# Designing a nanobody against a ribonuclease P protein

The target is the ribonuclease P protein component from an Omnitrophica bacterium: MTKGSFTRKEHLKKNSLIRAVFDKGTPLKAKFITVYILKRKTDTQPNRVAFIIRKRLCDKRAVLRNRFRRVLREAYRRRKHLLSGGHDLIILGATIKKDTKSPVIERELRDVFKKYCKK

The starting nanobody, numbered sequentially like the target, is: QVQLVESGGGSVQAGGSLRLSCAASGYTLSDYAVGWFRQAPGKEREGVAALDGGDGSTYYADSVKGRFTVSLDNAKNTVYLQMNSLKPEDTALYYCAATPGFYPGYLNRRLYDYWGQGTQVTVSA

Predicted starting complex, target first:
């Protein structure tokens, strides 16, 4: 078992689904990221996630955007266990800096997931 | 802190026009996303139109596209909603809302931190 793995089933890919998460999901704002979480109504299948970096952060440089996306993905892999199945998520890099490392984002995800699950 | 005050509501016959204003104080709206929302009796508050104060981009609900226009006057720190070709189903309490920063989902009411008191729009047949 590859703990912390990230499989194809966990990718949120369709534009219509991504739009639905932005429009109807619960936004949870943190310092460097904002996470949108939408509970799917009738299934407990694996959570699906998209990692999105604001263009303004990267100044259109693909290498920088890909690095930030990897930072978000690594942090998510380590903390995804805190959220039960059946959700579609967007993890948006809102104010990530060049030197922001995955442990910082990991702490933000922990806090966001705990806030989301608290009733 | 940001304060938002709506005005310009009223009664109008179907086919008529109204212009709503949202005056902001405390911060410049160019640093904010600004949205117009409406709530009819017994219904949830829904997004109508929004403006990204940073680059001027606008976004509209399908039900109002081509009839409503949102705009920003930076000098007066005021956002306008021009409502043309009004229909009875546009009858609602209209709210102005703002949030710092620029996040996708401009018609998602949960994104917005600051809200005005609302102004009533009534469209008679």
């Amino acid at each position: 078992m590859t703990k912390g793995s990230f499989t194809r089933k966990e990718h949120l890919k369709k534009n219509s689904l991504i739009r639905a998460v932005f429009d109807k999901g619960t936004p949870l704002k943190a310092k460097f990221i904002t996470v949108y979480i939408l509970k799917r109504k009738t299934d407990t299948q694996p959570n699906r996630v998209a990692f999105i970096i604001r263009k303004r952060l990267c100044d259109k440089r693909a290498v920088l955007r890909n690095r930030f996306r990897r930072v978000l993905r690594e942090a998510y892999r380590r903390r995804k266990h805190l959220l039960s199945g059946g959700h579609d998520l967007i993890i948006l890099g809102a104010t990530i800096k060049k030197d922001t490392k995955s442990p910082v984002i990991e702490r933000e995800l922990r806090d966001v997931f705990k806030k989301y699950c608290k009733k | 802190q940001v304060q938002l005050v709506e005005s310009g509501g009223g009664s109008v016959q179907a086919g008529g026009s109204l212009r709503l204003s949202c005056a902001a104080s405390g911060y410049t709206l160019s640093d904010y996303a600004v949205g117009w929302f409406r709530q009819a009796p017994g219904k949830e508050r829904e997004g109508v139109a929004a403006l990204d104060g940073g680059d001027g981009s606008t976004y509209y609900a399908d039900s109002v596209k081509g009839r409503f226009t949102v705009s920003l006057d930076n000098a007066k720190n005021t956002v306008y909603l021009q409502m043309n070709s009004l229909k009875p189903e546009d009858t609602a309490l209209y709210y102005c809302a703002a949030t710092p920063g620029f996040y996708p989902g401009y018609l998602n009411r949960r994104l917005y931190d600051y809200w005005g008191q609302g102004t009533q729009v009534t469209v008679s047949a």

All structures and binding effects here are computed rather than measured, so they could be mistaken.

1. Which way does affinity shift when the nanobody takes alanine in place of both Pro100 and Pro104, arginine in place of Tyr103 and leucine in place of Asp113? Sharply downward, by prediction, so the starting design remains the baseline. The variant has no reliable pose. Tyr103 had rested against the target's Lys29 and Thr34, Pro104 against its Phe22 and Leu92, and Asp113 had formed a salt bridge with its Lys29. Removing an acid and adding a base plausibly suits this positively charged surface poorly.

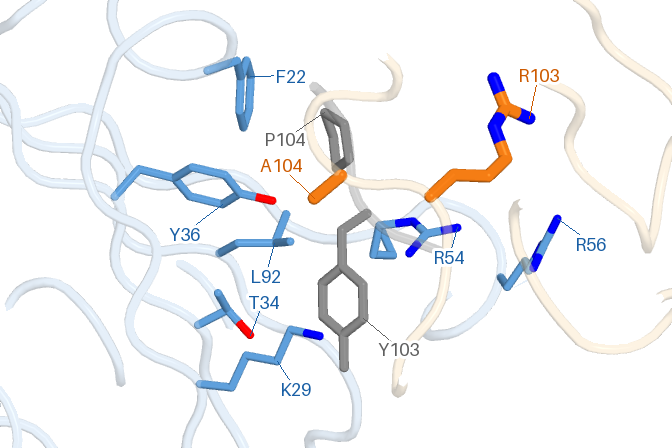
Arginine at 103 and alanine at 104 near target Phe22, Lys29, Thr34 and Leu92, with old side chains gray, new ones orange and target residues blue. Only one of the repeated predictions is pictured each time, with dashes for its possible hydrogen bonds; the discussion ignores those that don't recur across predictions.

2. What is the expected effect of phenylalanine in place of both Pro104 and Asn108? Binding is expected to weaken, and the baseline stands. No convincing pose emerges. In the CDR3 loop, Asn108 had hydrogen-bonded to the target backbone at Phe22, Asp23 and Gly25. A phenyl ring cannot make those bonds, though the extra bulk at 104 could also be responsible.

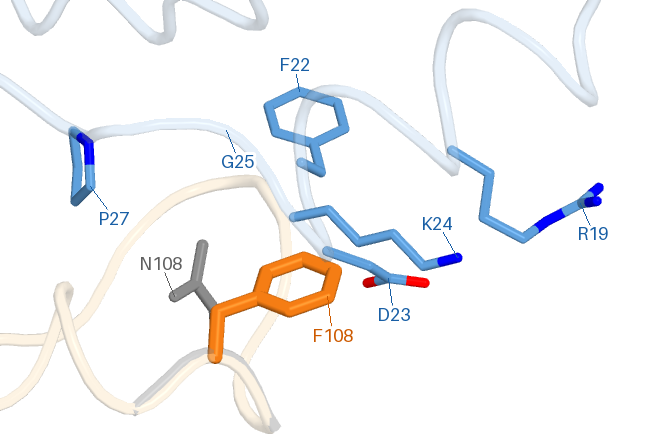
Phenylalanine at 108 beside target Phe22, Asp23 and Gly25.

3. If the baseline acquires glutamate in place of both Asp55 and Phe102, valine in place of Thr99 and asparagine in place of Tyr106, where does binding move? Upward, most likely, and all four mutations enter the baseline. Asp55 had paired with the target's Arg56, whereas the longer Glu55 pairs with its Arg54 and hydrogen-bonds to its Lys55 backbone. Glu102 forms a salt bridge with Arg56, where phenylalanine only packed. The nanobody's Asp52 switches from Arg56 to Arg54, and its Asp31 picks up Arg56. Val99 gives up a hydrogen bond to target Lys29, and Asn106 only grazes the surface. Better charge matching is a plausible reason, but no single mutation can be credited.

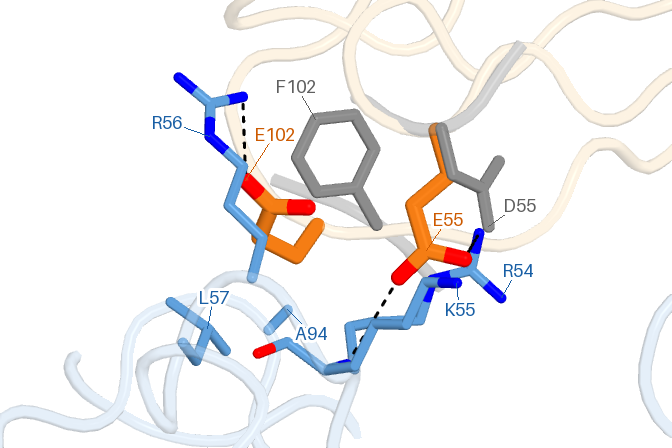
Glutamates at 55 and 102 with target Arg54, Lys55 and Arg56.

4. In which direction does proline in place of Glu102 shift affinity? Predicted affinity drops, so glutamate stays. Proline packs against the target's Ala94 and makes a backbone hydrogen bond to its Arg54. However, the salt bridge to target Arg56 and the backbone bond to Ala94 disappear, as does the bridge from the nanobody's Asp31 to Arg56. Proline has neither a charge nor a backbone NH, which may explain the poor trade.

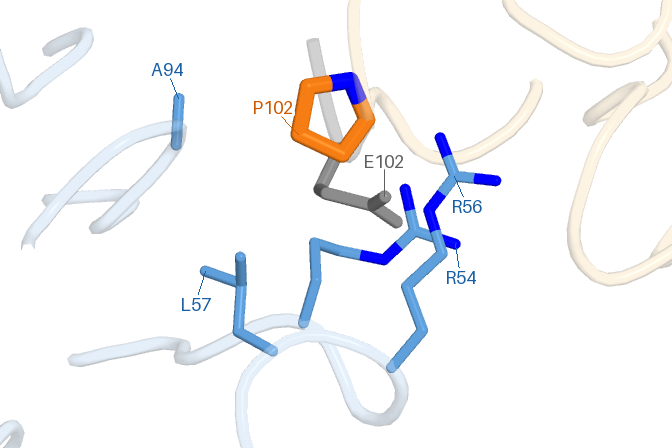
Proline at 102 near target Arg54, Arg56 and Ala94.

5. What should histidine in place of Tyr59 and serine in place of Asn106 do to binding? They are expected to diminish it greatly, and neither is kept. Tyr59, in CDR2, had leaned on the target's Arg19 and hydrogen-bonded to its Asp23, while Asn106 made only glancing contacts nearby. The variant cannot be placed confidently, and the old contacts do not reveal which mutation matters.

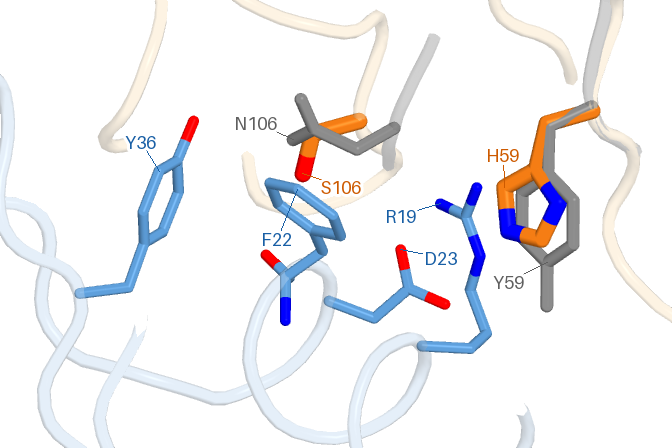
Histidine at 59 and serine at 106 near target Arg19, Phe22, Asp23 and Tyr36.

6. Suppose the baseline gains valine in place of Ser30, tyrosine in place of Asp31, aspartate in place of Tyr103 and histidine in place of Asn106: where does binding go? Far down, most likely, leaving the baseline unchanged. No dependable pose is found. In CDR1, Ser30 had reached the target's Arg56 through its backbone and Asp31 through a salt bridge, which tyrosine cannot form. Aspartate may also fit badly where Tyr103 lay against target Thr34, Leu92 and Ala94.

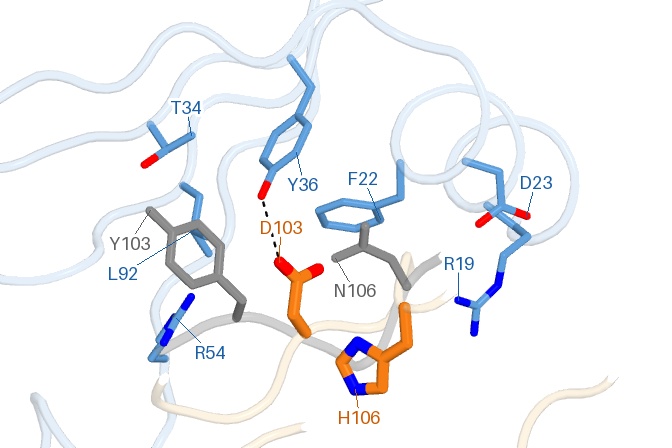
Aspartate at 103 and histidine at 106 near target Phe22, Thr34, Tyr36 and Leu92.

7. How does affinity respond to aspartate in place of Glu55 and glutamate in place of Gly105? It likely falls steeply, and both are dropped. The variant has no clear pose. Aspartate keeps the charge that paired with the target's Arg54 but shortens its reach. Since the starting design had a pose with Asp55, suspicion also falls on position 105, where glycine's backbone bonded to target Arg19 and a side chain may not fit.

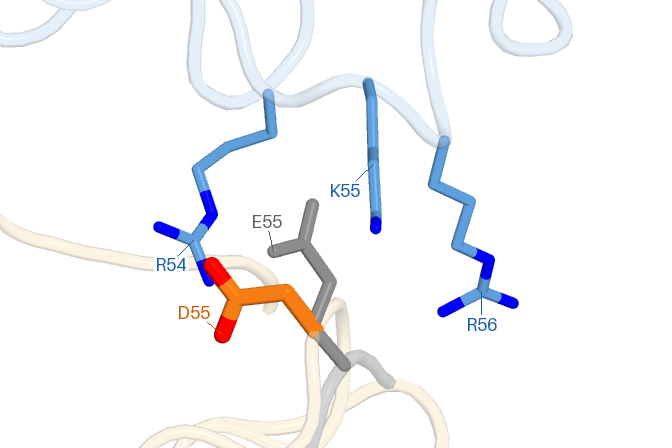
Aspartate at 55 beside target Arg54, Lys55 and Arg56.

8. What is the expected effect of glutamine in place of Tyr103, aspartate in place of Pro104, isoleucine in place of Leu107 and histidine in place of Arg110? Binding is expected to weaken severely, so the baseline holds. The pose becomes uncertain. Tyr103 and Pro104 had both packed against the target's Leu92, Leu107 had bonded through its backbone to target Asp23, and Arg110 had covered target Pro27. Placing a charge at 104, beside the target's hydrophobic Phe22 and Leu92, is one possible cost.

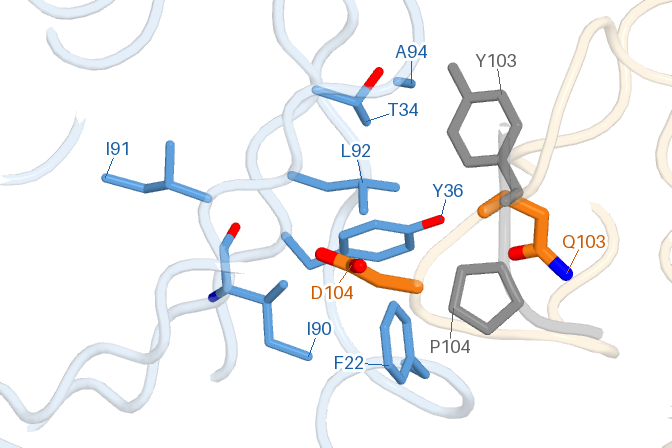
Glutamine at 103 and aspartate at 104 near target Phe22, Thr34, Tyr36 and Leu92.

9. With aspartate in place of Glu55, tyrosine in place of Glu102, proline in place of Leu107 and phenylalanine in place of Leu111, where would binding move? Strongly downward, most likely, and nothing carries forward. No trustworthy pose remains. The mutations shorten the acid facing the target's Arg54 and remove one facing its Arg56. They also alter both leucines, whose backbones bonded to target Asp23 and Lys29, so the cause cannot be isolated.

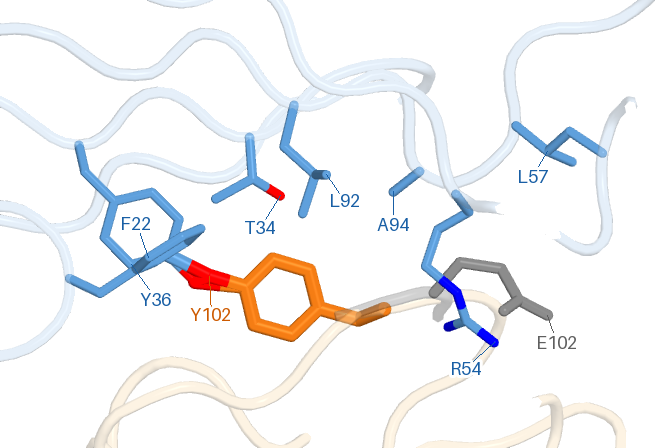
Tyrosine at 102 near target Arg54, Leu57 and Ala94.

10. Which way does glutamine in place of Tyr103, on its own, shift affinity? Predicted affinity rises, and Gln103 joins the baseline. Glutamine gives up the ring's packing on the target's Leu92 and Ala94, but keeps a hydrogen bond to its Thr34 and adds a backbone bond to its Arg54. The nanobody's Glu102 also gains a backbone bond to Arg54 and Asn106 bonds to target Tyr36, although Asp31 loses its salt bridge. A slimmer, neutral polar side chain may let the loop settle better. The setback in trial 8 therefore probably involved the other mutations.

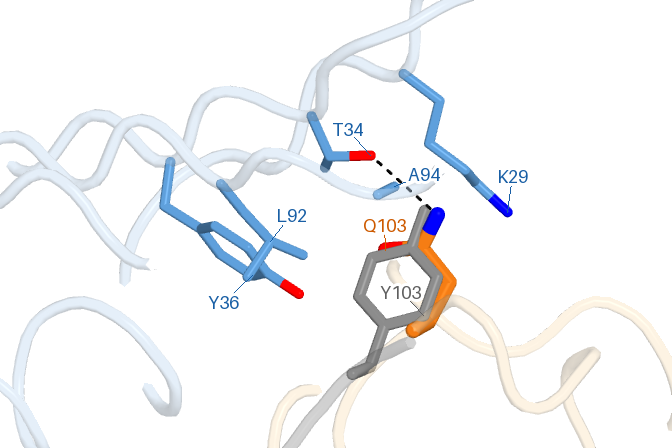
Glutamine at 103 near target Thr34, Tyr36, Leu92 and Ala94.

11. What should proline in place of Leu107 do to binding? It is expected to diminish it drastically, so leucine stays. Leu107 had packed against the target's Asp23 and hydrogen-bonded to it through the backbone, and the variant has no credible pose. Proline lacks the backbone NH that such a bond probably uses, and it may also distort the loop.

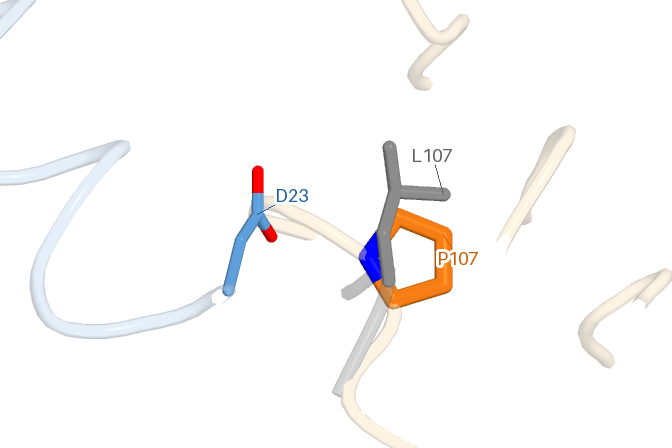
Proline at 107 beside target Asp23.

12. If the baseline takes isoleucine in place of Glu55 and glycine in place of Asp113, where does binding go? A long way down, most likely, and both acids are retained. Ile55 only brushes the target's Arg54 and Lys55, while Gly113 makes no lasting contact. The salt bridges to target Arg54 and Lys29 from these positions vanish, along with the backbone bond from the nanobody's Leu111 to Lys29. This suggests that charge pairing matters, though the two losses cannot be weighed separately.

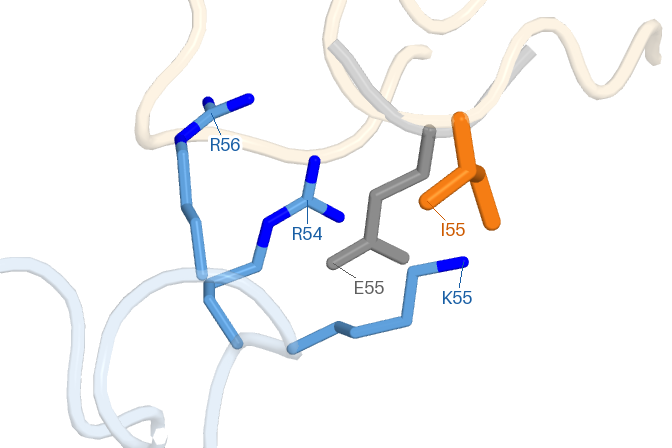
Isoleucine at 55 near target Arg54, Lys55 and Arg56.

13. How does affinity shift with proline in place of Glu102, aspartate in place of Gln103, glycine in place of Pro104 and tyrosine in place of Asn106? It likely drops a great deal, and the baseline stands. The variant finds no settled pose. This CDR3 stretch had hydrogen-bonded to the target's Arg54, Thr34 and Tyr36 and packed against its Phe22 and Leu92. Proline at 102 already fared poorly alone, and glycine at 104 may loosen the loop further.

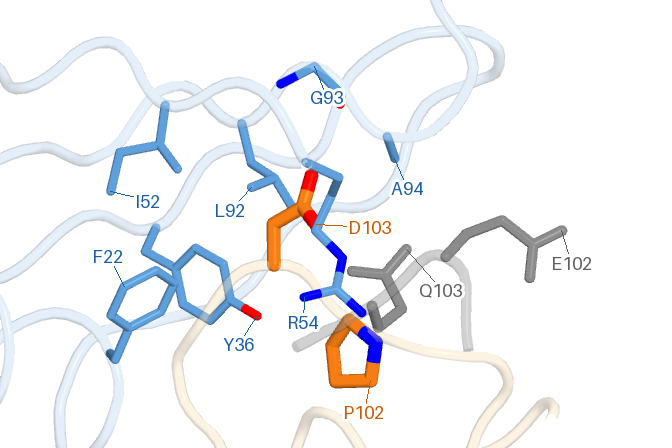
Proline at 102 and aspartate at 103 near target Tyr36, Arg54, Leu92 and Ala94.

14. What is the expected effect of tyrosine in place of Asp52 and aspartate in place of Gly105? Much weaker binding is predicted, so neither is adopted. The pose is again unreliable. Tyrosine cannot keep Asp52's salt bridge to the target's Arg54, and Gly105 had only skimmed target Arg19. Both acids tried at 105 accompany large setbacks, though neither is tested alone.

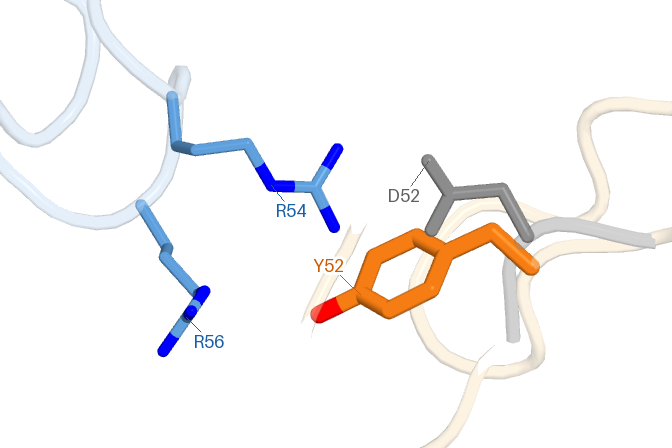
Tyrosine at 52 near target Arg54 and Arg56.

15. Were the baseline to acquire alanine in place of Gly54, where would binding move? Probably nowhere; it stays about flat, and the mutation is set aside. The CDR2 glycine had no lasting contact, and the added methyl group just grazes the target's Arg54, apparently too lightly to matter.

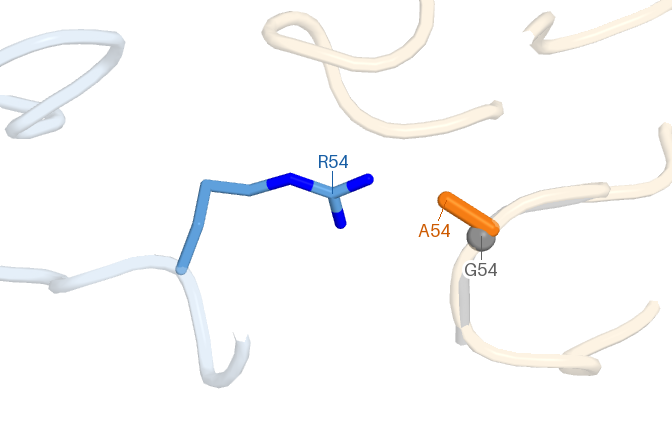
Alanine at 54 beside target Arg54.

16. Which way does affinity shift with alanine in place of Gly54 and asparagine in place of Tyr59? Upward, by prediction, and both enter the baseline. Ala54 now packs against the target's Arg56, and the nanobody's Gln103 gains contact with target Lys29. Asn59 gives up tyrosine's packing on target Arg19 and has no steady partner. Since alanine alone made little difference, the gain seems to need Asn59, by itself or in combination. Its own contacts do not explain why.

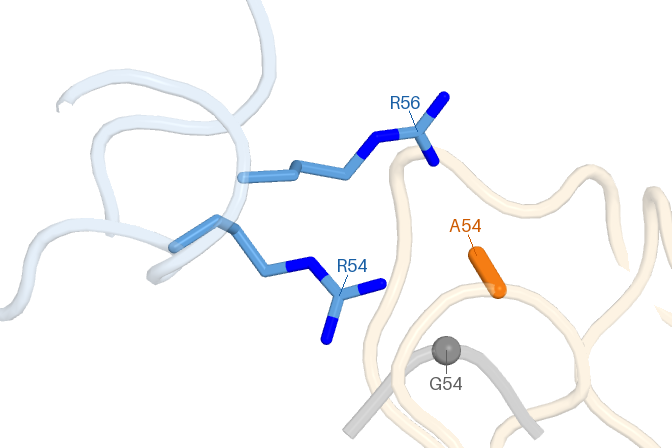
Alanine at 54 near target Arg54 and Arg56.

The design from trial 16 is the best overall, with a confidently modelled interface and far better predicted binding than the start: QVQLVESGGGSVQAGGSLRLSCAASGYTLSDYAVGWFRQAPGKEREGVAALDGAEGSTNYADSVKGRFTVSLDNAKNTVYLQMNSLKPEDTALYYCAAVPGEQPGNLNRRLYDYWGQGTQVTVSA

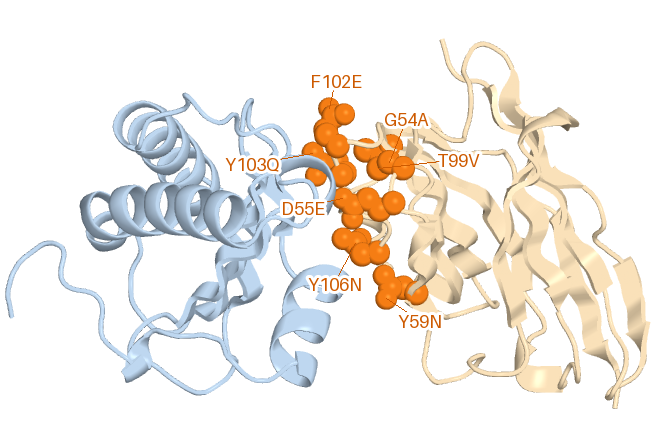
The final complex, with the target pale blue, the nanobody pale orange and side chains that differ from the start as orange spheres.

For this target, the predictions favor acids placed to meet its basic residues. The nanobody's Asp52 and Glu55 pair with target Arg54, Asp113 with Lys29, and framework Asp62 with Arg19. Glutamate is preferred to proline at 102, although in the final model it contributes a backbone bond and packing rather than a salt bridge.

Along CDR3, the predictions favor neutral polar side chains: Gln103 for the target's Thr34, Asn106 for its Tyr36, and Asn108 for its backbone at Phe22 and Gly25. Pro104 supplies compact packing on target Leu92, Arg110 covers Pro27, and Leu107 and Leu111 make backbone bonds to Asp23 and Lys29. In CDR2, alanine at 54 and asparagine at 59 are favored as a pair.

The clearest thing to avoid is proline at 102 or 107. On weaker evidence from combined mutations, the predictions also discourage removing the salt-bridging acids, replacing Pro104, putting an aromatic ring at 108, or adding acids at 103 or 105.